# A minibinder on the helices and loops of a cytochrome c5 family protein

The binder covered a patch of short helices and loops on a cytochrome c5 family protein from Sedimenticola sp. This surface offered methionine, valine, alanine and proline side chains, alongside polar groups and exposed backbone. All structures and binding effects described here were predicted by computer, and none was measured.

Target sequence: MKKTIIALAAAGMVVFGMNAQARSGEDIYKTVCKNCHDAPMAAGVMAPEIGNKEQWAPRIAKGKDALYDVALHGSKVNPAMVARGTCADCSDDELKAAVDYMIDKSK

Starting binder, 88 residues: MTPVEKLEKEREKPDDKKAEELLKKEKKIHKEALKYVKKQYKDVKKNKSKSKSDEQLLRMDRIFIAFLKWRLEEVEKKIKEVKKKLNQ

Co-folded model of the target and the binder:
């Protein structure tokens, strides 16, 4: 892919080790979660929109373990939030890192 | 709260004429998302060489289309119920 995360090193920063191991939470967000958790889709599927403090505050208040559980196993209240975001090759740690990324952007 | 969640919470108050207004707003939100996701699905499905992320997007889009159609059917049923109450 021509516009890879390797091209992001053009800012003079070398990202050691990321290519060989787990993908970052940001990378997983952008490839797996963004379609649902960003505008314009988020409103229609009743997903909290990344960056929206008001929407995320009550979810963050439930605690990280509850949010991780929803990402790994899906939501019992919103069937559009399916387990693992349908990512077959994501690890549990990668999905948790994506949750952390969304929290950090939305607090 | 998300926009639809706010509308649902407002409908908890007993006010039938307000309830129809809120349900129509919810319907619009779901319809706009359904239009968007159907276009995205068509555009991605046309690609002759699909990446792994294209295939994942198509899977999610099918889930979203089914969800949104279900939501719209439920909203339409509720609008009919409220209209019946207001006419009687």
């Amino acid at each position: 892919m021509k516009k890879t995360i390797i091209a992001l090193a053009a800012a003079g920063m070398v990202v050691f080790g990321m290519n060989a191991q787990a993908r970052s939470g940001e990378d997983i967000y952008k490839t797996v979660c963004k379609n649902c958790h960003d505008a314009p889709m988020a409103a229609g599927v009743m997903a909290p929109e990344i960056g929206n403090k008001e929407q995320w505050a009550p979810r963050i208040a439930k605690g990280k373990d509850a949010l991780y559980d929803v990402a790994l196993h899906g939501s019992k209240v919103n069937p559009a939030m399916v387990a693992r975001g349908t990512c077959a090759d994501c690890s549990d740690d990668e999905l948790k890192a994506a949750v952390d990324y969304m929290i950090d952007k939305s607090k | 709260m998300t926009p639809v969640e706010k509308l649902e919470k407002e409908r908890e108050k007993p006010d039938d004429k307000k309830a129809e207004e809120l349900l129509k707003k919810e319907k619009k939100i779901h319809k706009e998302a359904l239009k968007y996701v159907k276009k995205q699905y068509k555009d991605v499905k046309k690609n002759k060489s699909k990446s792994k992320s294209d295939e994942q997007l198509l899977r999610m889009d099918r889930i979203f289309i089914a969800f949104l159609k279900w939501r719209l059917e439920e909203v339409e049923k509720k609008i009919k119920e409220v209209k019946k109450k207001l006419n009687q």

Each mutant was built on the current lead, the best design up to that point, and compared with it.

## The binder's N-terminus and second helix

The first mutant combined Pro3Leu, Glu5Arg, Ala33Val and Tyr36Glu, and predicted affinity fell steeply. No reliable docking emerged. Glu5 had formed a salt bridge with target Arg59, Ala33 had sat against target Gly44, and Tyr36 had covered target Pro40 and Met41. Charge repulsion, crowding or lost packing could each have contributed.

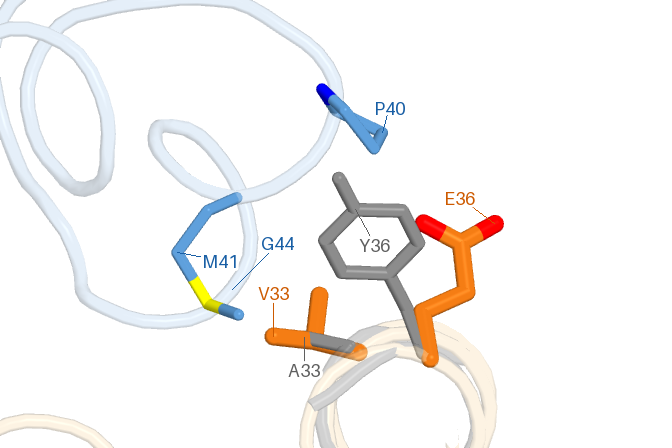
Tyr36Glu and Ala33Val, laid onto the earlier pose near target Pro40, Met41 and Gly44, with old side chains gray, new ones orange and target residues blue. These views use one predicted model apiece and draw its polar contacts as dashes; the description keeps to bonds found in a majority of the models.

Tyr36Arg alone was expected to weaken the complex. Arginine still lay against target Pro40 and Met41, but binder Gln40 and Asp61 lost their hydrogen bonds to target Asn35, and binder Leu68 left target Gly44. A flexible, charged chain perhaps seated the helix less well than a ring.

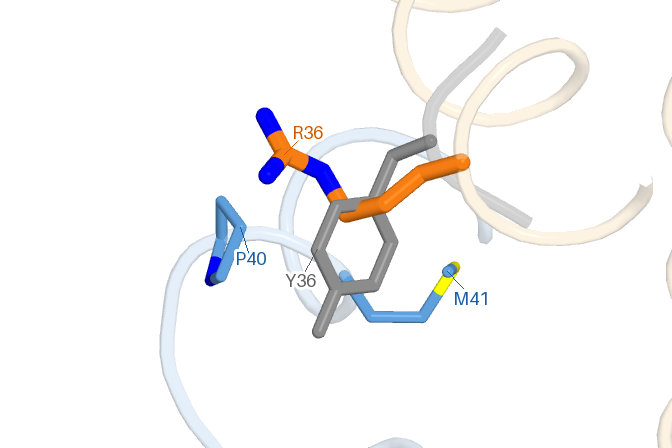
Tyr36Arg beside target Pro40 and Met41.

Thr2Asp was strongly unfavorable for modelled binding. Threonine had rested on target Met46, and the mutant found no dependable placement, suggesting that a carboxylate was poorly tolerated beside that greasy side chain.

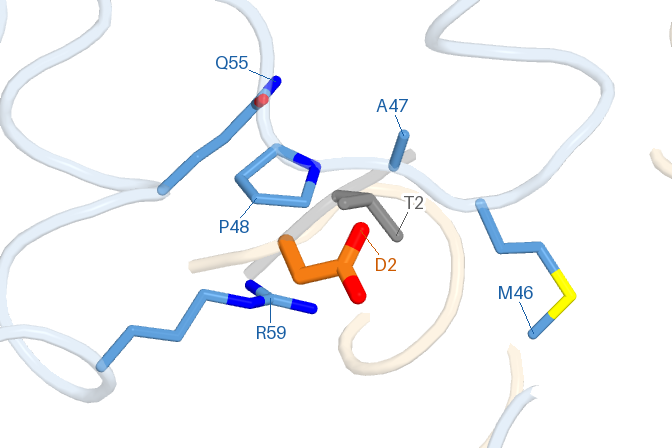
Thr2Asp, laid onto the earlier pose near target Met46, Ala47, Pro48, Gln55 and Arg59.

Carrying Thr2Gln and Ile63Met, the binder was predicted to bind far less readily. The original residues had touched target Met46 and Val82, respectively. Both swaps traded a branched side chain for a longer, floppier one, but without a credible complex their effects could not be separated.

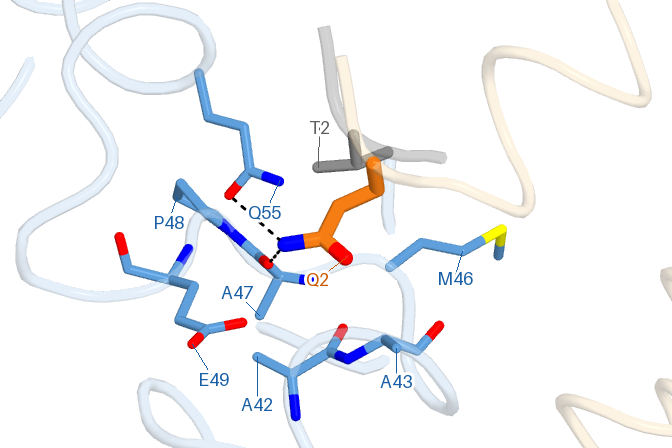
Thr2Gln near target Ala43, Met46, Pro48 and Gln55.

## The third helix and the target's loops

With Gln56Asn, the model suggested more avid binding, and this mutant became the current lead. Asparagine kept the hydrogen bonds to target Thr86 and the Gly85 backbone while shedding glutamine's packing on Thr86 and Cys87. Binder Ser53 also gained a hydrogen bond to the backbone of target Thr31. The shorter amide may have let the helix settle more comfortably.

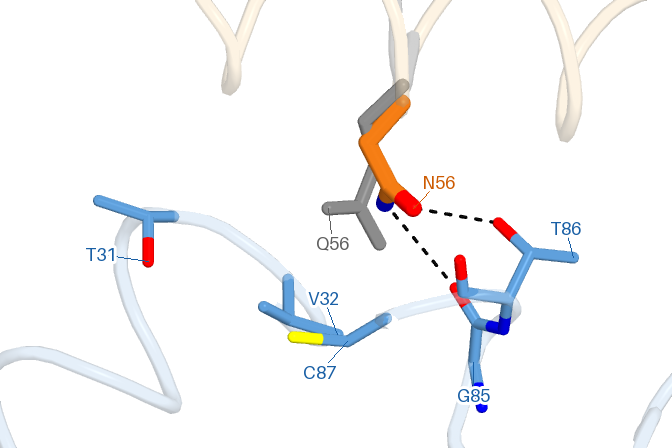
Gln56Asn beside target Gly85, Thr86 and Cys87.

Phe67Tyr brought a sharp decline in predicted affinity. Phenylalanine had nestled against target Val45, Pro79 and Ala80, and adding just a hydroxyl left the docking uncertain. That nonpolar site probably offered it neither room nor a partner.

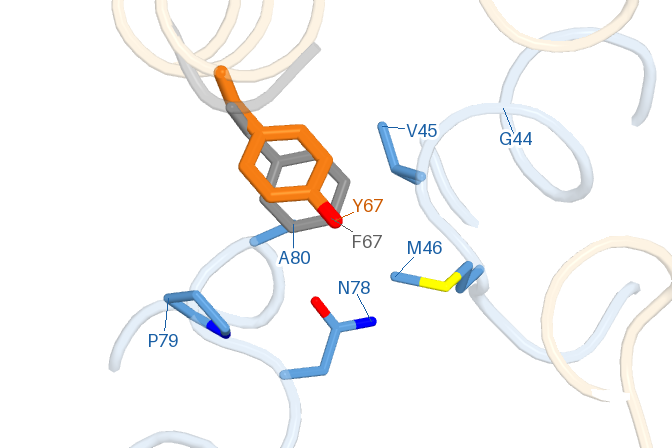
Phe67Tyr among target Val45, Pro79 and Ala80.

Glu5Met, Glu8Asp, Lys52Leu and Met60Phe together were expected to weaken the complex greatly. No convincing arrangement was found. Met60 had fitted against target Val82, Gly85 and Thr86, where a rigid ring might have been too bulky, though the mutant also removed the charges facing target Arg59 and Asp89.

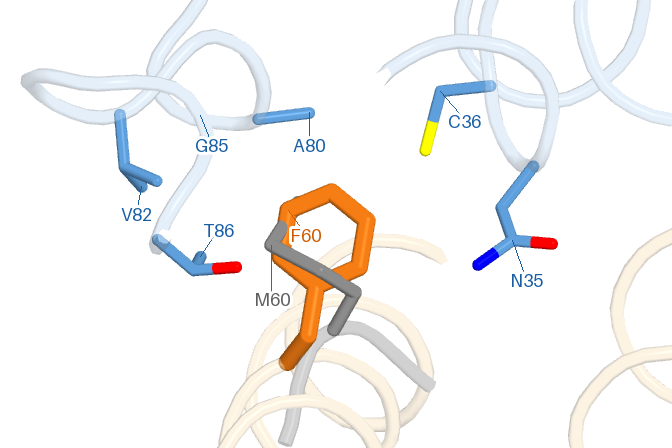
Met60Phe near target Val82, Gly85 and Thr86.

## Around target Met46 and Thr86

The combination of Thr2Ile, Pro3Glu, Tyr36Phe and Phe64Ser was strongly favorable for computed binding and became the current lead. Where threonine had reached only target Met46, Ile2 spread onto Ala47, Pro48 and Arg59 as well. Glu3 made no lasting contact, and Phe36 kept the packing on target Pro40 and Met41.

Ser64 merely grazed target Cys36, Met41 and Val45, which phenylalanine had pressed against, while binder Phe67 gained target Met46 and the Ser53 hydrogen bond disappeared. Isoleucine's broader nonpolar contact was a plausible contributor, but no swap was tested alone.

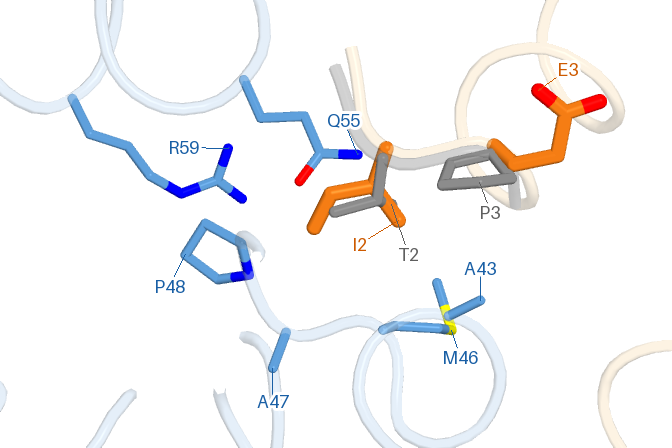
Thr2Ile and Pro3Glu near target Met46, Ala47, Pro48 and Arg59.

Given Pro14Ala and Met60Asn, the binder was predicted to bind more readily, and both swaps were carried forward. Position 14 had no stable target contact before or after. Asn60 replaced methionine's packing with hydrogen bonds to target Thr86 and the backbones of Val32 and Gly85. Binder Ile63 gained target Ala80, while binder Arg59 lost a hydrogen bond to Thr86. A small amide seemed to suit this exposed backbone, although Ala14 might have helped through the fold.

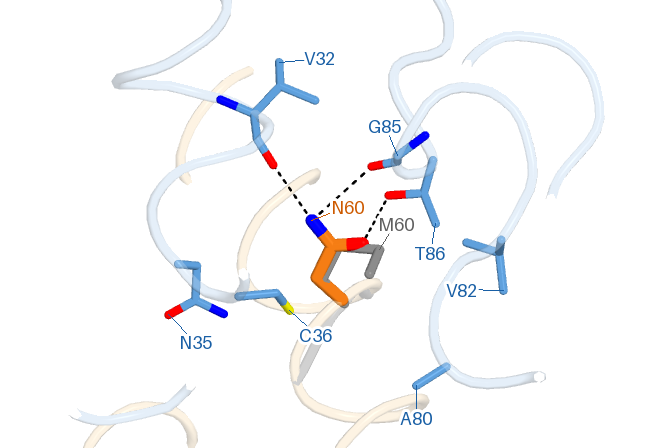
Met60Asn among target Val32, Gly85 and Thr86.

## Packing along the binder's helices

With Phe36Ala, Leu57Pro, Ile63Ala and Leu68Asn, modelled binding was far less avid. The mutant had no trustworthy binding mode. It removed side chains that had covered target Pro40, Met41, Asn35, Ala80, Val82, Gly44 and Val45, and put a proline into the third helix. Lost packing and a distorted helix were both plausible causes.

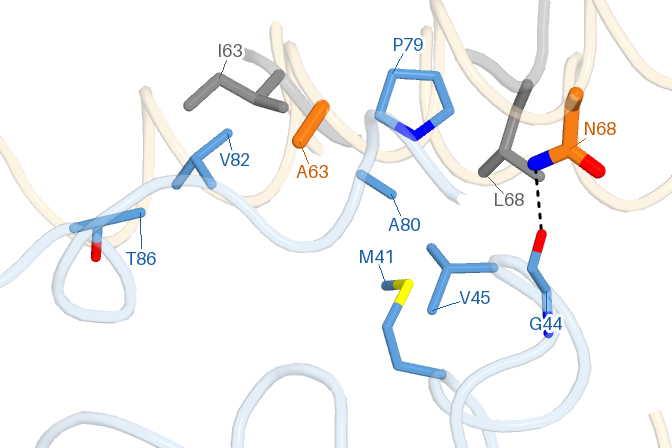
Ile63Ala and Leu68Asn near target Gly44, Val45, Ala80 and Val82.

Val4Leu, Glu5Val, Phe36Leu and Asn60Lys together lowered predicted affinity sharply. The docking was unresolved. Lysine was unlikely to reproduce Asn60's short hydrogen bonds, but the packing on target Met46 by Val4, and on Pro40 and Met41 by Phe36, was also at stake.

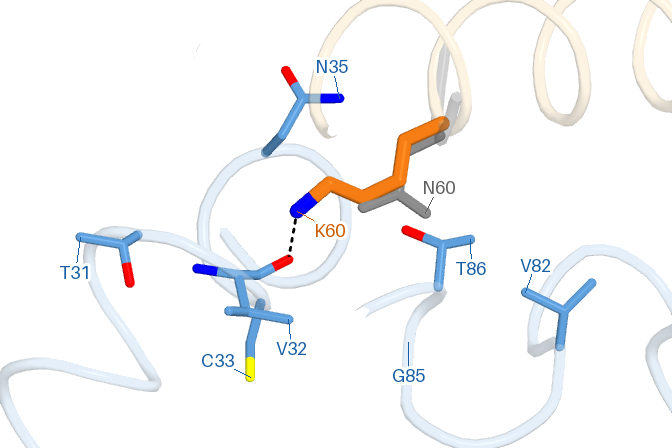
Asn60Lys near target Val32, Gly85 and Thr86.

## The hollow by target Val45 and Pro79

Phe67Ser was expected to weaken the complex severely. The ring had spanned target Val45, Met46, Asn78, Pro79 and Ala80, whereas serine only brushed Ala80. Binder Arg71 found a hydrogen bond to target Asn78, but binder Lys52 lost its salt bridge to target Asp89. Emptying the hollow was the likely cost.

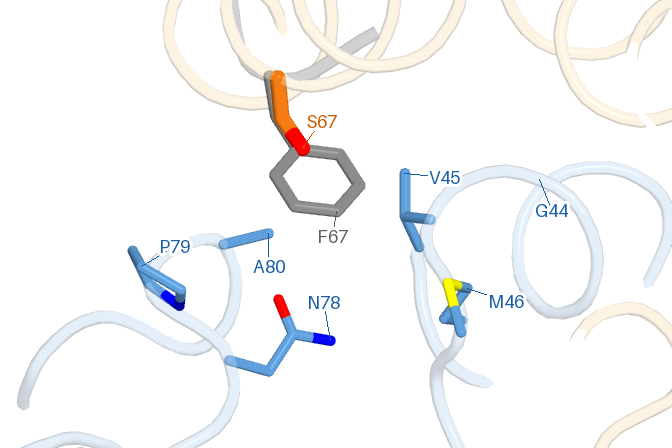
Phe67Ser among target Val45, Met46, Asn78, Pro79 and Ala80.

Phe67His with Arg71Ile was highly unfavorable for predicted binding. Histidine retained only target Pro79 and Ala80, and Ile71 skimmed target Gly44 instead of lying along Met46 as arginine had. Although the swaps were not separated, the result agreed with tyrosine and serine in suggesting that position 67 needed a fully nonpolar ring.

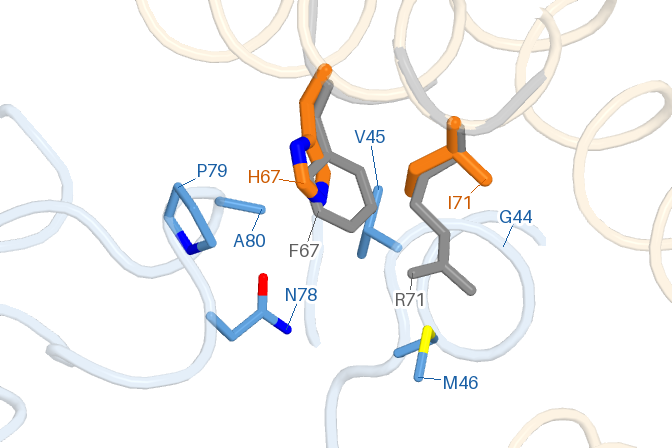
Phe67His and Arg71Ile near target Gly44, Met46, Pro79 and Ala80.

## The stretch from target Gly44 to Pro48

Bearing Glu5Leu, Glu8Asp, Phe36Tyr and Leu68Phe, the binder was computed to bind much less readily. It gave no well-defined complex. Leu68 had lain on target Gly44 and Val45, where a ring might have crowded the fit. Tyr36 had been tolerated in earlier leads, and the glutamates had made only glancing contacts, so the cause remained unclear.

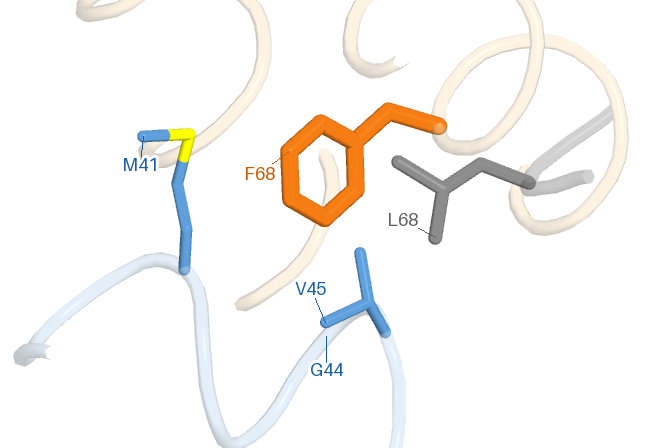
Leu68Phe beside target Met41, Gly44 and Val45.

With Val4Phe, the model pointed to far less avid binding. Valine had touched target Met46, but phenylalanine held no consistent contact, and binder Ile2 came off Met46, Ala47 and Pro48. The larger side chain apparently dislodged the N-terminus, which a new contact between binder Ser53 and target Thr31 did not offset.

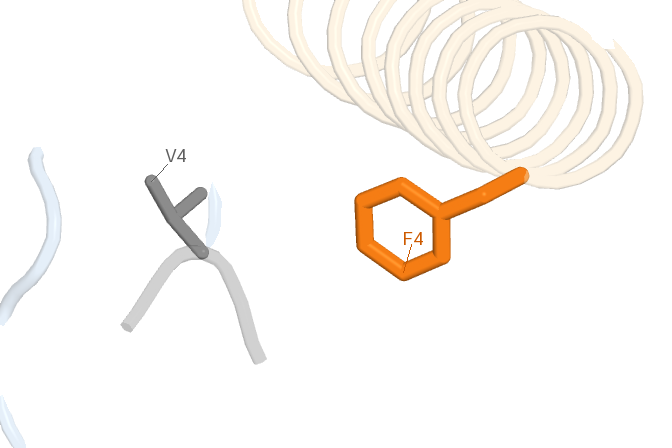
Val4Phe, with the old binder laid onto the new pose and no target residue near enough to draw.

Ile2Ser, Asn56Gln, Leu68Phe and Arg71Phe produced a large drop in predicted affinity. Ser2 kept only faint contact with isoleucine's site, and Gln56 leaned on target Thr31 and Val32, abandoning the hydrogen bonds to Gly85, Thr86 and Cys87. The new rings did pack, Phe68 adding target Met41 and Phe71 adding Val45 and Ala80, but the salt bridge to target Asp89 was lost. The extra bulk may have shifted the binder off its anchors.

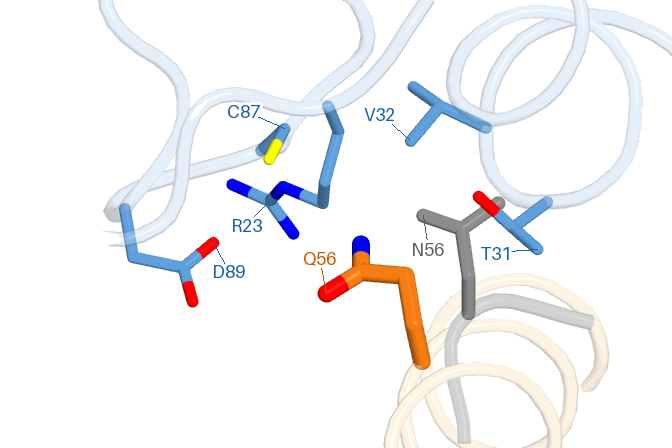
Asn56Gln, with the old binder laid onto the new pose, near target Thr31, Val32, Cys87 and Asp89.

## What the target wanted

The best design carried Thr2Ile, Pro3Glu, Pro14Ala, Tyr36Phe, Gln56Asn, Met60Asn and Phe64Ser. It had a confidently modelled interface and was predicted to bind far better than the start.

Final sequence: MIEVEKLEKEREKADDKKAEELLKKEKKIHKEALKFVKKQYKDVKKNKSKSKSDENLLRNDRISIAFLKWRLEEVEKKIKEVKKKLNQ

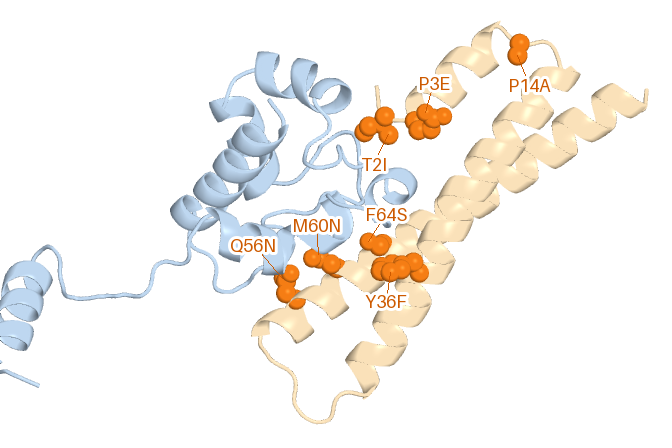
The final complex, with the target pale blue, the binder pale orange and side chains changed from the start as orange spheres.

The predictions favored closely fitted nonpolar side chains around target Met46. On the binder, that meant phenylalanine at position 67, compact valine at 4 and, judging from combined swaps, isoleucine at 2. An aromatic ring at 36 covered target Pro40 and Met41. Ile63, Leu68 and Arg71 completed the packing, though none was tested alone.

Along the target loop from Gly85 to Cys87, the predictions favored short amides, clearly at binder position 56 and probably at 60. Binder Gln40 and Asp61 held target Asn35, and binder Lys52 paired with target Asp89. The changes to avoid were aspartate at binder position 2, a bulky ring at 4, arginine at 36, and either a polar group or a small side chain at 67.